A minibinder for a bacterial BFN domain-containing protein

A glutamate projects from a helical face otherwise made largely of leucines, alanines and threonines. Its charge is the landmark of a mostly nonpolar site on the target, a bacterial BFN domain-containing protein. All structures and binding outcomes described here are computational estimates, and none has been measured.

The target sequence is: MKVKMKVQAIALDPVSNSPVMLLKEEEGERTLPIWIGLLEATAIATRLENIQFSRPMTHDLLINILDQLGIKIPRIEVCDLRDNTYYALITLDIDGREVKIDARPSDAVAIALRTGAEIWVHEEVLEKSKLLEEEEKKGEIHTESAEQDQDKEKLKELLEKLDPSAISKYKM

The starting design, an 84-residue minibinder, is: SLSKEELREIFMEGVEKIIEFFVDQAEDGYYGDFSPQELLEIIKALIRMMAKSFFGDEDDEEFQEIMEEVEEKIIKKLEERLNQ

Folding the sequences together gives this model.
């Protein structure tokens, strides 16, 4: 079972100083945080901010190539979570034949934002992500120092801020 | 729970490290095809999206002050490292 989602935000994880891509269910309240690389985050952010460049970036070049070949991208899927690593599939439509390409979620989303492809997340991924989040709240990951305990508390607060309802609490 | 001032400090610490990362990539040639102004806009776009997540309202005067500070830090770092 899959649910349609959108990019809600890119946040900063203050513990790791890594960007976090927040996906939000289009017809629901569930969210999925995915830690991504800084360079990949710029591909997403610049597209969401509609920043124009003098030269095509890598994702733009890829799409230009696919356009020249007549290949469409109807959807991407975040399809698995294994060992804290998210997996994605990009669906190519080649004259009515569908082919699925393994991709990092960050790259798949960057492509989806540029092509208008739908973004889907498998229910199993949402379930696994929620279980991992609940285990973090219970403190089952042990730390060896007081500084590490403080960093873990900051991470828990960041995860709460990634909740779209919590983020929107600072409205006008 | 963290105060607004504590959140701002945490955010700005992360911003400093993000800016340093991107300036290092430019010196290594990774962004060599972009002008300094384009690099500014790339870095600013990412940090702006992160600021929205932390502080919410883009129309807020505090949000605008944060982004002005961010832009100044990016410009200064680019000028120091890329041929200023």
């Amino acid at each position: 079972m899959k649910v349609k989602m959108k990019v809600q935000a890119i946040a900063l994880d203050p513990v790791s100083n890594s960007p976090v891509m927040l996906l939000k269910e289009e017809e629901g309240e569930r969210t999925l945080p995915i830690w991504i690389g800084l360079l990949e985050a710029t591909a997403i952010a610049t597209r969401l901010e509609n920043i124009q460049f003098s030269r095509p970036m890598t994702h733009d070049l890829l799409i230009n190539i696919l356009d020249q070949l007549g290949i469409k991208i109807p959807r991407i899927e975040v399809c698995d979570l294994r060992d804290n690593t998210y997996y994605a599939l990009i669906t190519l439509d080649i004259d009515g034949r569908e082919v699925k390409i393994d991709a990092r979620p960050s790259d798949a989303v960057a492509i989806a934002l540029r092509t208008g492809a739908e973004i889907w997340v498998h229910e199993e991924v949402l379930e696994k992500s929620k279980l991992l989040e609940e285990e973090e709240k219970k403190g089952e990951i042990h730390t060896e120092s007081a500084e590490q305990d403080q960093d873990k508390e900051k991470l828990k607060e960041l995860l709460e801020k990634l909740d779209p309802s919590a983020i929107s609490k600072y409205k006008m | 729970s963290l105060s607004k001032e504590e959140l701002r400090e945490i955010f700005m610490e992360g911003v400093e490290k993000i800016i340093e990362f991107f300036v290092d990539q430019a010196e290594d040639g990774y962004y060599g095809d972009f002008s300094p102004q384009e690099l500014l806009e790339i870095i600013k776009a990412l940090i702006r999206m992160m600021a929205k997540s932390f502080f919410g309202d883009e129309d807020d005067e505090e949000f605008q002050e944060i982004m002005e500070e961010v832009e100044e830090k990016i410009i200064k770092k680019l000028e120091e490292r890329l041929n200023q």

The landmark, target Glu49, forms a salt bridge with Lys52 in the binder's second helix. That helix also meets a target strand running through Ile10, Ala11 and Leu12, and a target loop bearing Phe53 and Ser54. The binder's first helix covers target Leu38 and Leu39. Each step alters the best design so far, called the template, and is compared with it. Changes always refer to binder residues.

The first step combines Met50Val and Ser53Val in the second helix, and the pair is predicted to be severely damaging. In the template, binder Met50 lies against target Ile10, Ala11, Leu12 and Pro19, while binder Ser53 hydrogen-bonds to the backbone of target Ile10. Valine has neither methionine's reach nor serine's hydroxyl. Either loss could matter, but the variant cannot be placed reliably on the target, and it is discarded.

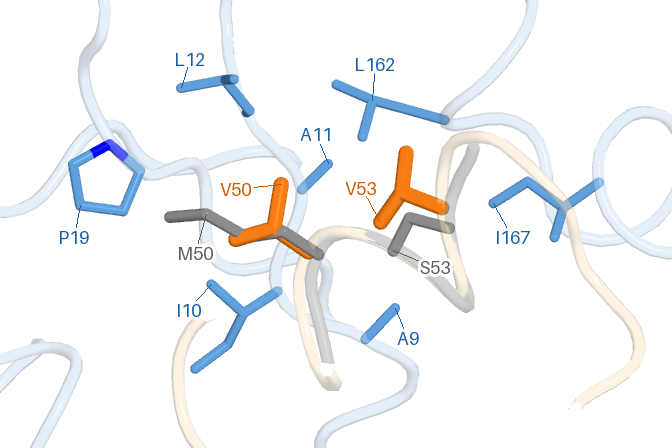
Met50Val and Ser53Val are overlaid on the template's pose near target Ile10, Ala11, Leu12 and Pro19, with old side chains gray, new ones orange and target residues blue. Here and below, any dashes link polar atoms that lie close in one sampled model; only those that persist from model to model count as bonds in the text.

With Ser53Thr alone, predicted binding is essentially unchanged. Threonine gives up the hydrogen bond to target Ile10, keeps contact with target Ala11 and reaches target Leu158 and Leu162. The added nonpolar contact may offset the lost bond. The template retains serine.

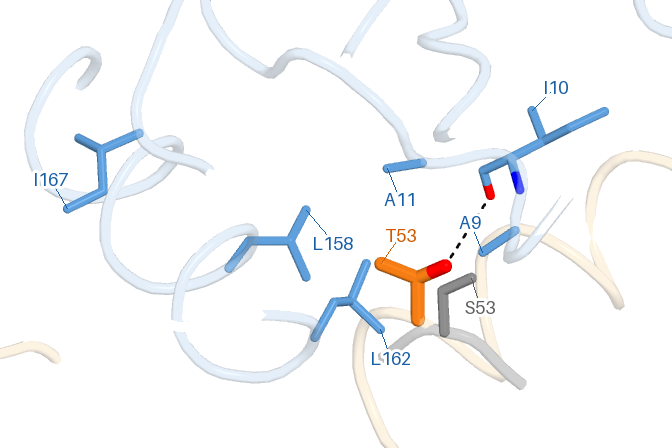
Ser53Thr is shown with target Ile10, Ala11, Leu158 and Leu162.

Ile18Phe and Phe22Tyr in the first helix, together with Arg48Ala in the second, score far below the template and are dropped. Binder Ile18 and Phe22 both rest on target Leu38, the latter also on target Leu39 and Thr42, whereas binder Arg48 only grazes target Glu49. Extra bulk and a hydroxyl may fit this largely nonpolar patch poorly, though no dependable pose is available to check.

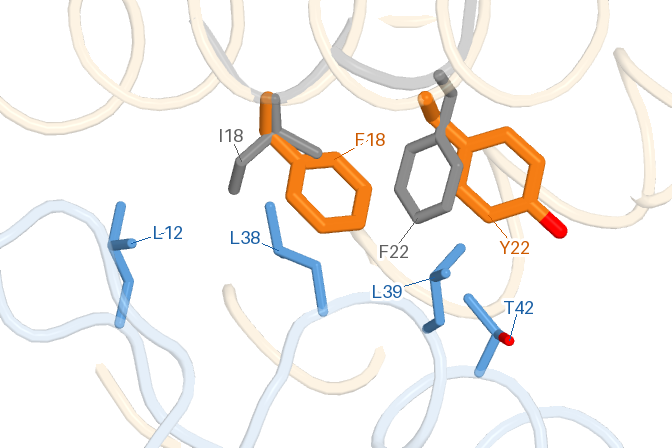
Ile18Phe and Phe22Tyr are overlaid on the template's pose beside target Leu12, Leu38, Leu39 and Thr42.

The next step pairs Leu2Phe with Met50Phe and is strongly disfavored by the calculation. Binder Leu2, in the amino-terminal loop, originally touches target Glu157. At position 50, a rigid ring replaces a flexible chain that can mould itself to the target strand. The variant's placement is too uncertain to reveal new contacts, and neither change is kept.

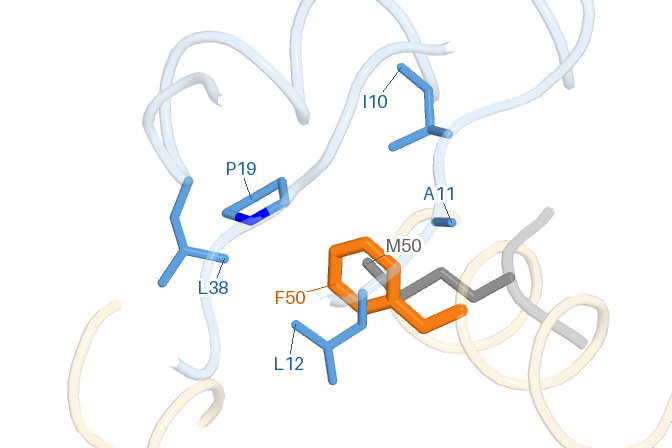
Met50Phe appears among target Ile10, Ala11, Leu12, Pro19 and Leu38.

Phe11Tyr with Glu38Tyr is expected to hurt greatly, so the template stands. Binder Phe11, in the first helix, makes only marginal contact with target Leu12. Binder Glu38, in the second, hydrogen-bonds to both the backbone and side chain of target Ser54, an arrangement that tyrosine is unlikely to copy. This is a plausible cause, although the variant yields no trustworthy complex.

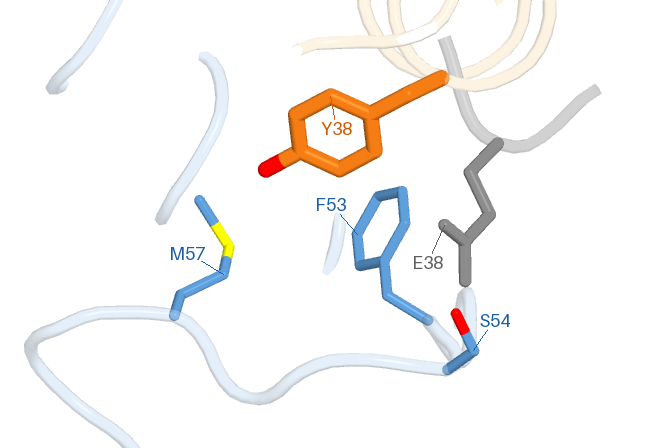
Glu38Tyr is drawn beside target Phe53, Ser54 and Met57.

Met49Ser, in the second helix, is predicted to be advantageous and enters the template. Methionine lies along target Ala45, Leu48 and Glu49, whereas serine hydrogen-bonds to the backbone of target Ile10. Binder Arg48 now settles against target Glu49, while binder Phe34 leaves target Phe53. A small polar residue may let the helix sit more snugly against the strand while satisfying an exposed backbone group.

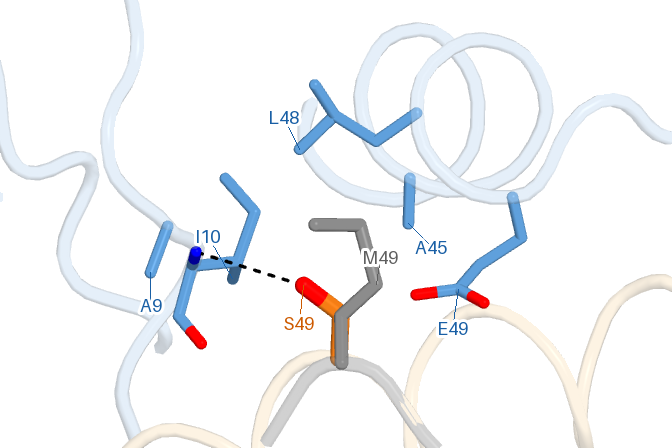
Met49Ser is shown with target Ile10, Ala45, Leu48 and Glu49.

When Tyr30Phe, Glu41Phe and Lys52His are made together, predicted binding is sharply reduced, and the set is rejected. The loop residue at binder position 30 nearly loses target Leu39, and the ring at 41 skims target Ile51 just as glutamate does. Histidine, shorter than lysine and mostly uncharged, forfeits the salt bridge to target Glu49. Binder Phe34 also loses target Met57, so several losses may contribute.

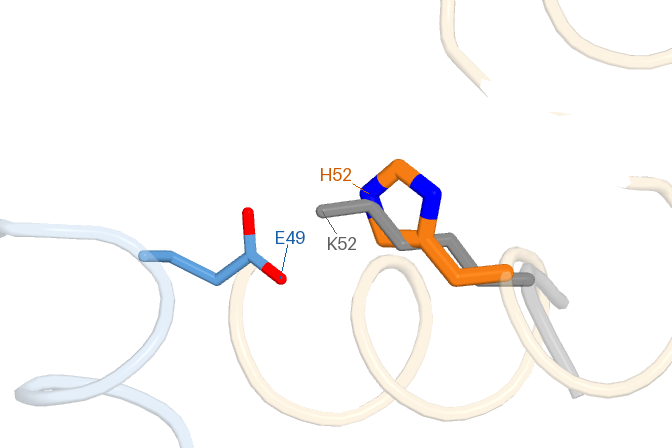
Lys52His is drawn with target Glu49.

Met50Phe on its own scores far below the template. The ring touches the same target residues as methionine and adds target Leu38, but a backbone-to-backbone hydrogen bond from position 50 to target Ile10, present in this template, disappears. The binder's own Ile10 also parts from target Pro14. Despite gains at target Phe53 and Ser54, the ring seems to disturb the helix's seating on the strand, and methionine stays.

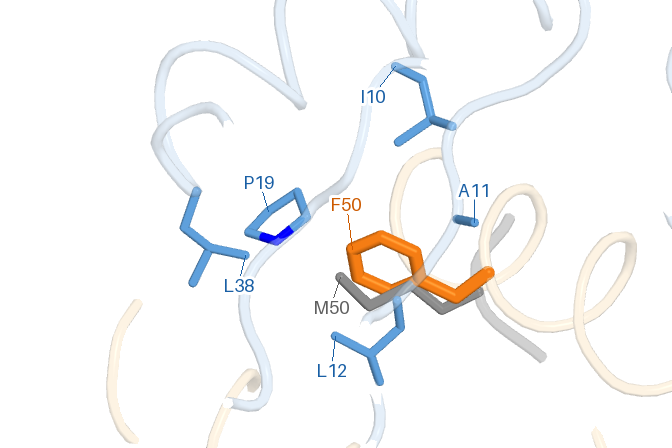
Target Ile10, Ala11, Leu12, Pro19 and Leu38 are shown around Met50Phe.

Phe34Leu in the connecting loop comes next, with Ile42Leu and Ser53Thr in the second helix, and predicted binding is improved. Binder Leu34 adds target Phe53 to the existing contact with target Met57, and binder Leu42 keeps target Thr42 and Phe53. Binder Thr53 trades the bond to target Ile10 for contact with target Leu162. Binder Glu38 regains the backbone of target Ser54, although some packing on target Leu39 and Thr42 is lost elsewhere. A better fit at the target loop may explain the gain, but the credit belongs to the group, which is carried forward whole.

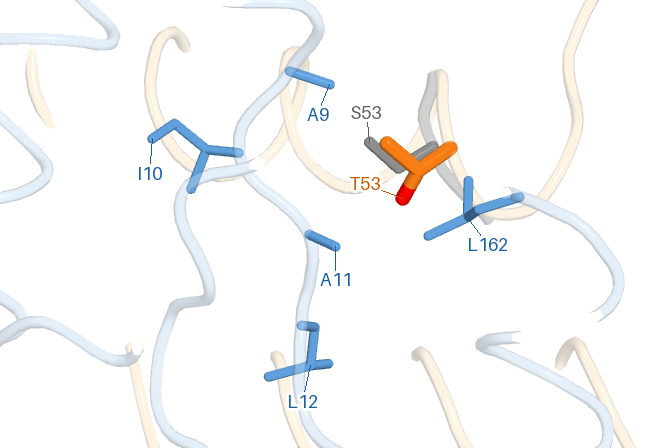
Ser53Thr appears beside target Ile10, Ala11, Leu12 and Leu162.

Phe22His with Asp57Pro is predicted to be tolerated, without clear gain, and is not adopted. Histidine preserves the contact with target Leu38 and hydrogen-bonds to target Thr42, which phenylalanine simply leans against. A polar ring may be acceptable here because it finds a hydroxyl partner. Binder position 57, in a loop, has no persistent target contact in either form.

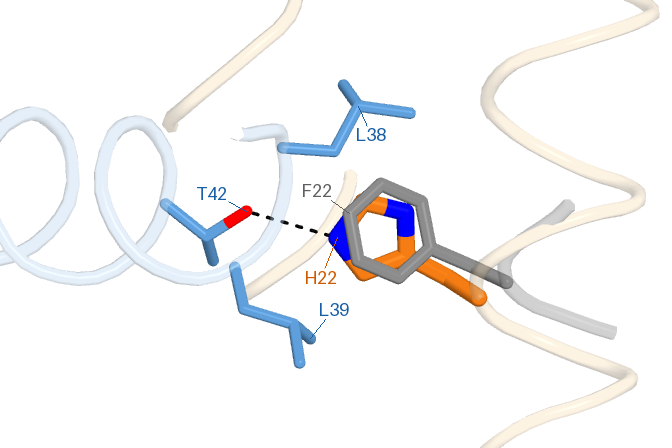
Phe22His is shown with target Leu38, Leu39 and Thr42.

The combination of Leu42Tyr and Met50His is heavily disfavored by the calculation and set aside. It puts polar rings where the template has flexible nonpolar chains, one against target Thr42 and Phe53 and the other against the strand. Crowding or buried polar atoms could be responsible, but the model settles on no credible arrangement.

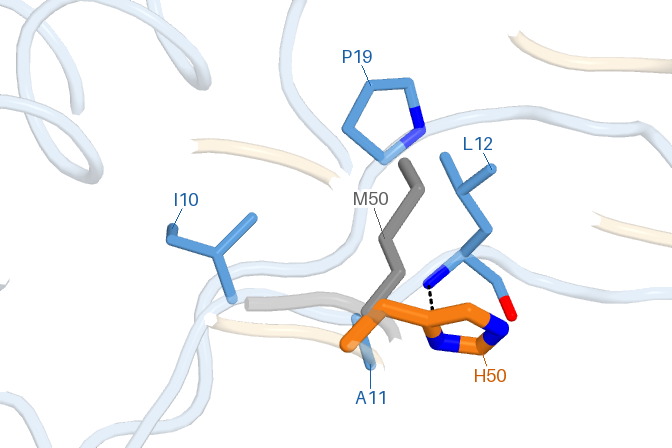
Met50His is drawn among target Ile10, Ala11, Leu12 and Pro19.

Applied to the current template, Met50Phe is expected to hurt badly and is not retained. The ring keeps methionine's packing partners, yet the backbone of target Ile10 loses its hydrogen bonds to binder Ser49 and to the main chain at position 50. The first helix also loses contacts with target Leu12 and Pro14. Touching the same residues apparently does not ensure the same fit.

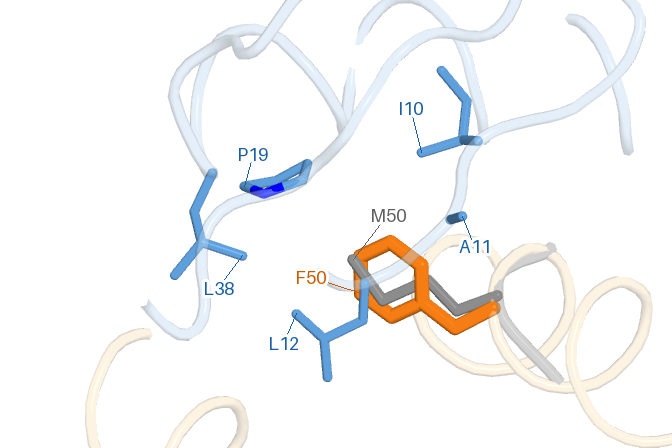
Met50Phe is shown against target Ile10, Ala11, Leu12, Pro19 and Leu38.

Ile10Met in the first helix, combined with Lys52Glu, scores below the template, which is kept. Methionine maintains isoleucine's contact with target Pro14 but not with target Lys154, and binder Leu34 loses target Met57. At position 52, the salt bridge gives way to a negative charge close to target Glu49. Repulsion is a likely contributor, though it is not tested separately.

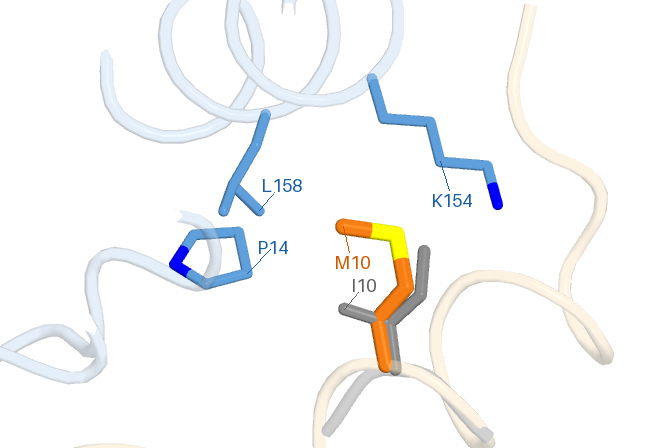
Ile10Met appears with target Pro14, Lys154 and Leu158.

The single change Glu38His is predicted to be highly damaging. Histidine still touches target Phe53 but bonds to neither the backbone nor the side chain of target Ser54. Binder Tyr30 and Leu34 lose packing too, and new contacts along the target helix do not compensate. The carboxylate appears to fasten this end of the interface, and it remains in the template.

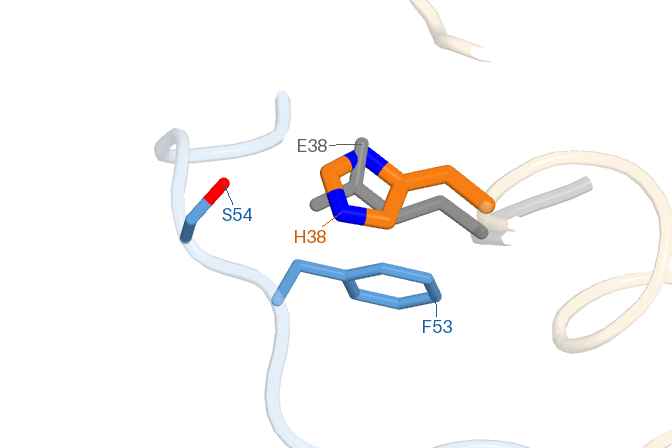
Glu38His is drawn beside target Phe53 and Ser54.

Thr53Val leaves predicted binding about the same, and threonine stays. The two side chains are similar in shape and both meet target Ala11 and Leu162, so the hydroxyl seems dispensable. This points to Met50Val as the likelier culprit in the first step, although the template has since changed.

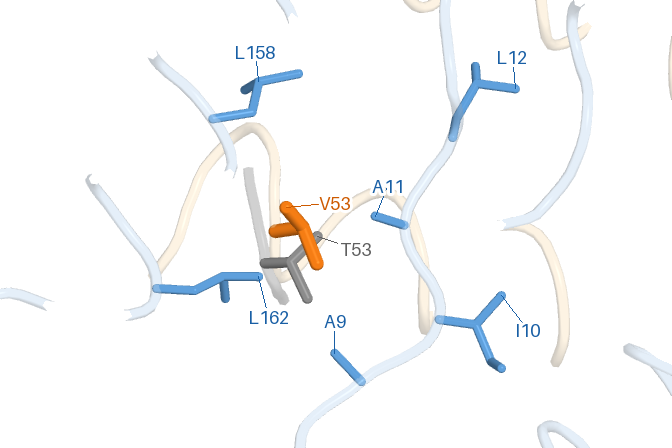
Thr53Val is shown near target Ile10, Ala11, Leu158 and Leu162.

With Ser49Lys and Lys52Asn, predicted binding is reduced, and neither is adopted. Binder Lys49 packs broadly and forms its own salt bridge with target Glu49, but the bridges from binder positions 48 and 52 vanish. So do the hydrogen bonds from positions 49 and 50 to the backbone of target Ile10. The result fits a preference for a small residue at 49, without separating it from the loss of Lys52.

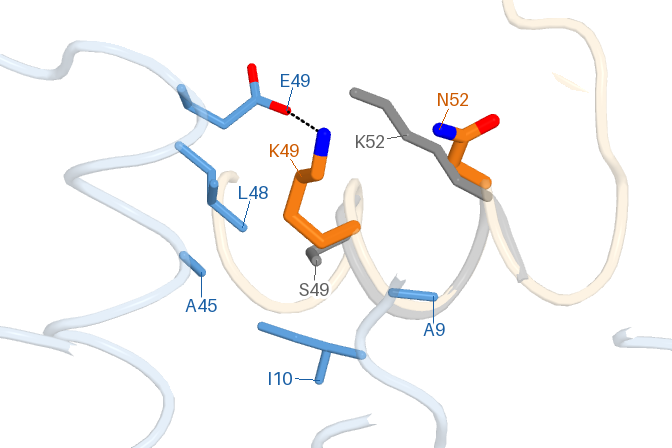
Ser49Lys and Lys52Asn appear with target Ile10, Ala45, Leu48 and Glu49.

Phe54Trp in the second helix and Asp59Asn in the following loop are together favored by the calculation, and both join the template. Tryptophan keeps phenylalanine's contact with target Leu158, extends to target Leu12 and Pro14, and hydrogen-bonds to the Leu12 backbone, presumably through its ring NH. Binder Thr53 gains a bond to the backbone of target Ile10, while binder Ile10 leaves target Pro14. Position 59 has no lasting target contact before or after, so tryptophan is the more plausible contributor, though the pair is never separated.

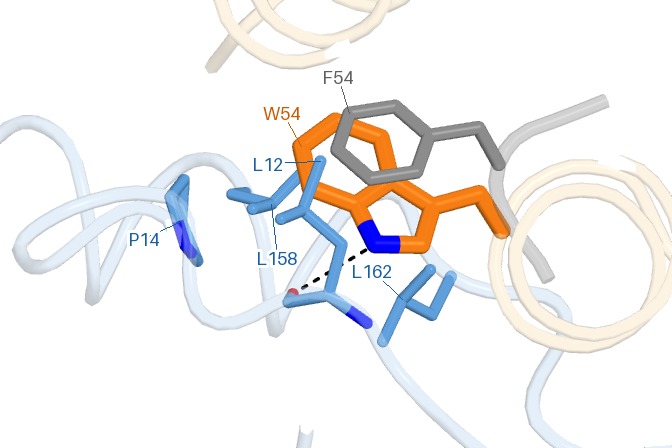
Phe54Trp is drawn among target Leu12, Pro14, Leu158 and Leu162.

In this new setting, Met50Phe scores below the template and is discarded. Its packing partners match methionine's, but binder Thr53 loses its bond to target Ile10, and binder Phe11 and Trp54 no longer pack against target Leu12. Binder Ile18 and Leu42 gain contacts, yet the ring again seems to unsettle its neighbors along the strand.

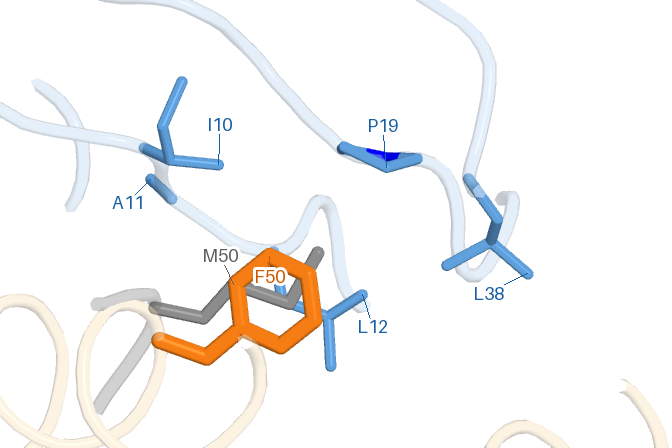
Met50Phe is pictured with target Ile10, Ala11, Leu12, Pro19 and Leu38.

The best design overall carries Phe34Leu, Ile42Leu, Met49Ser, Ser53Thr, Phe54Trp and Asp59Asn. It scores far above the starting design, and its interface is predicted with confidence.

Its sequence is: SLSKEELREIFMEGVEKIIEFFVDQAEDGYYGDLSPQELLELIKALIRSMAKTWFGDENDEEFQEIMEEVEEKIIKKLEERLNQ

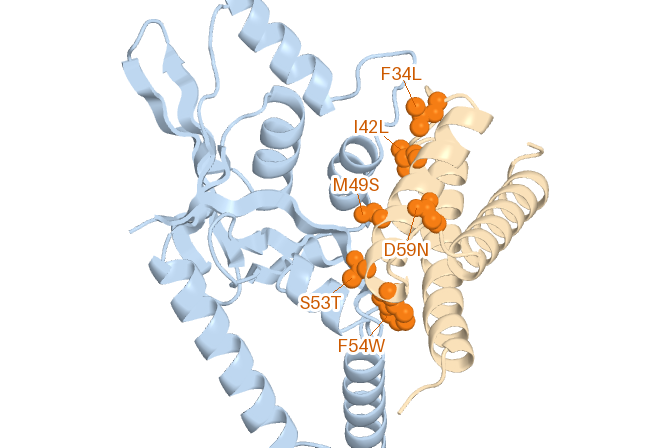
The whole final complex is shown with the target pale blue, the binder pale orange and side chains that differ from the start as orange spheres.

Against this target, the predictions favor a helix that fits closely along the strand from Ile10 to Leu12 and hydrogen-bonds to its backbone. On the binder, that means flexible methionine at 50 and small serine at 49, although serine's own bond is not evident in the final model. Position 53 accepts serine, threonine or valine. Tryptophan at 54, favored as part of a pair, offers both a broad surface and a hydrogen-bond donor.

Elsewhere, the predictions favor glutamate at binder position 38 to engage target Ser54, and they are consistent with positive side chains at 48 and 52 beside target Glu49. Nonpolar or aromatic residues at binder positions 18, 21, 22 and 30 cover target Leu38 and Leu39, with histidine tolerated at 22, while leucines at 34 and 42 meet target Phe53. The clearest things to avoid are phenylalanine at 50 and histidine at 38. Combined changes also argue, less directly, against valine or histidine at 50, tyrosine at 38, and removing or reversing the charge at 52.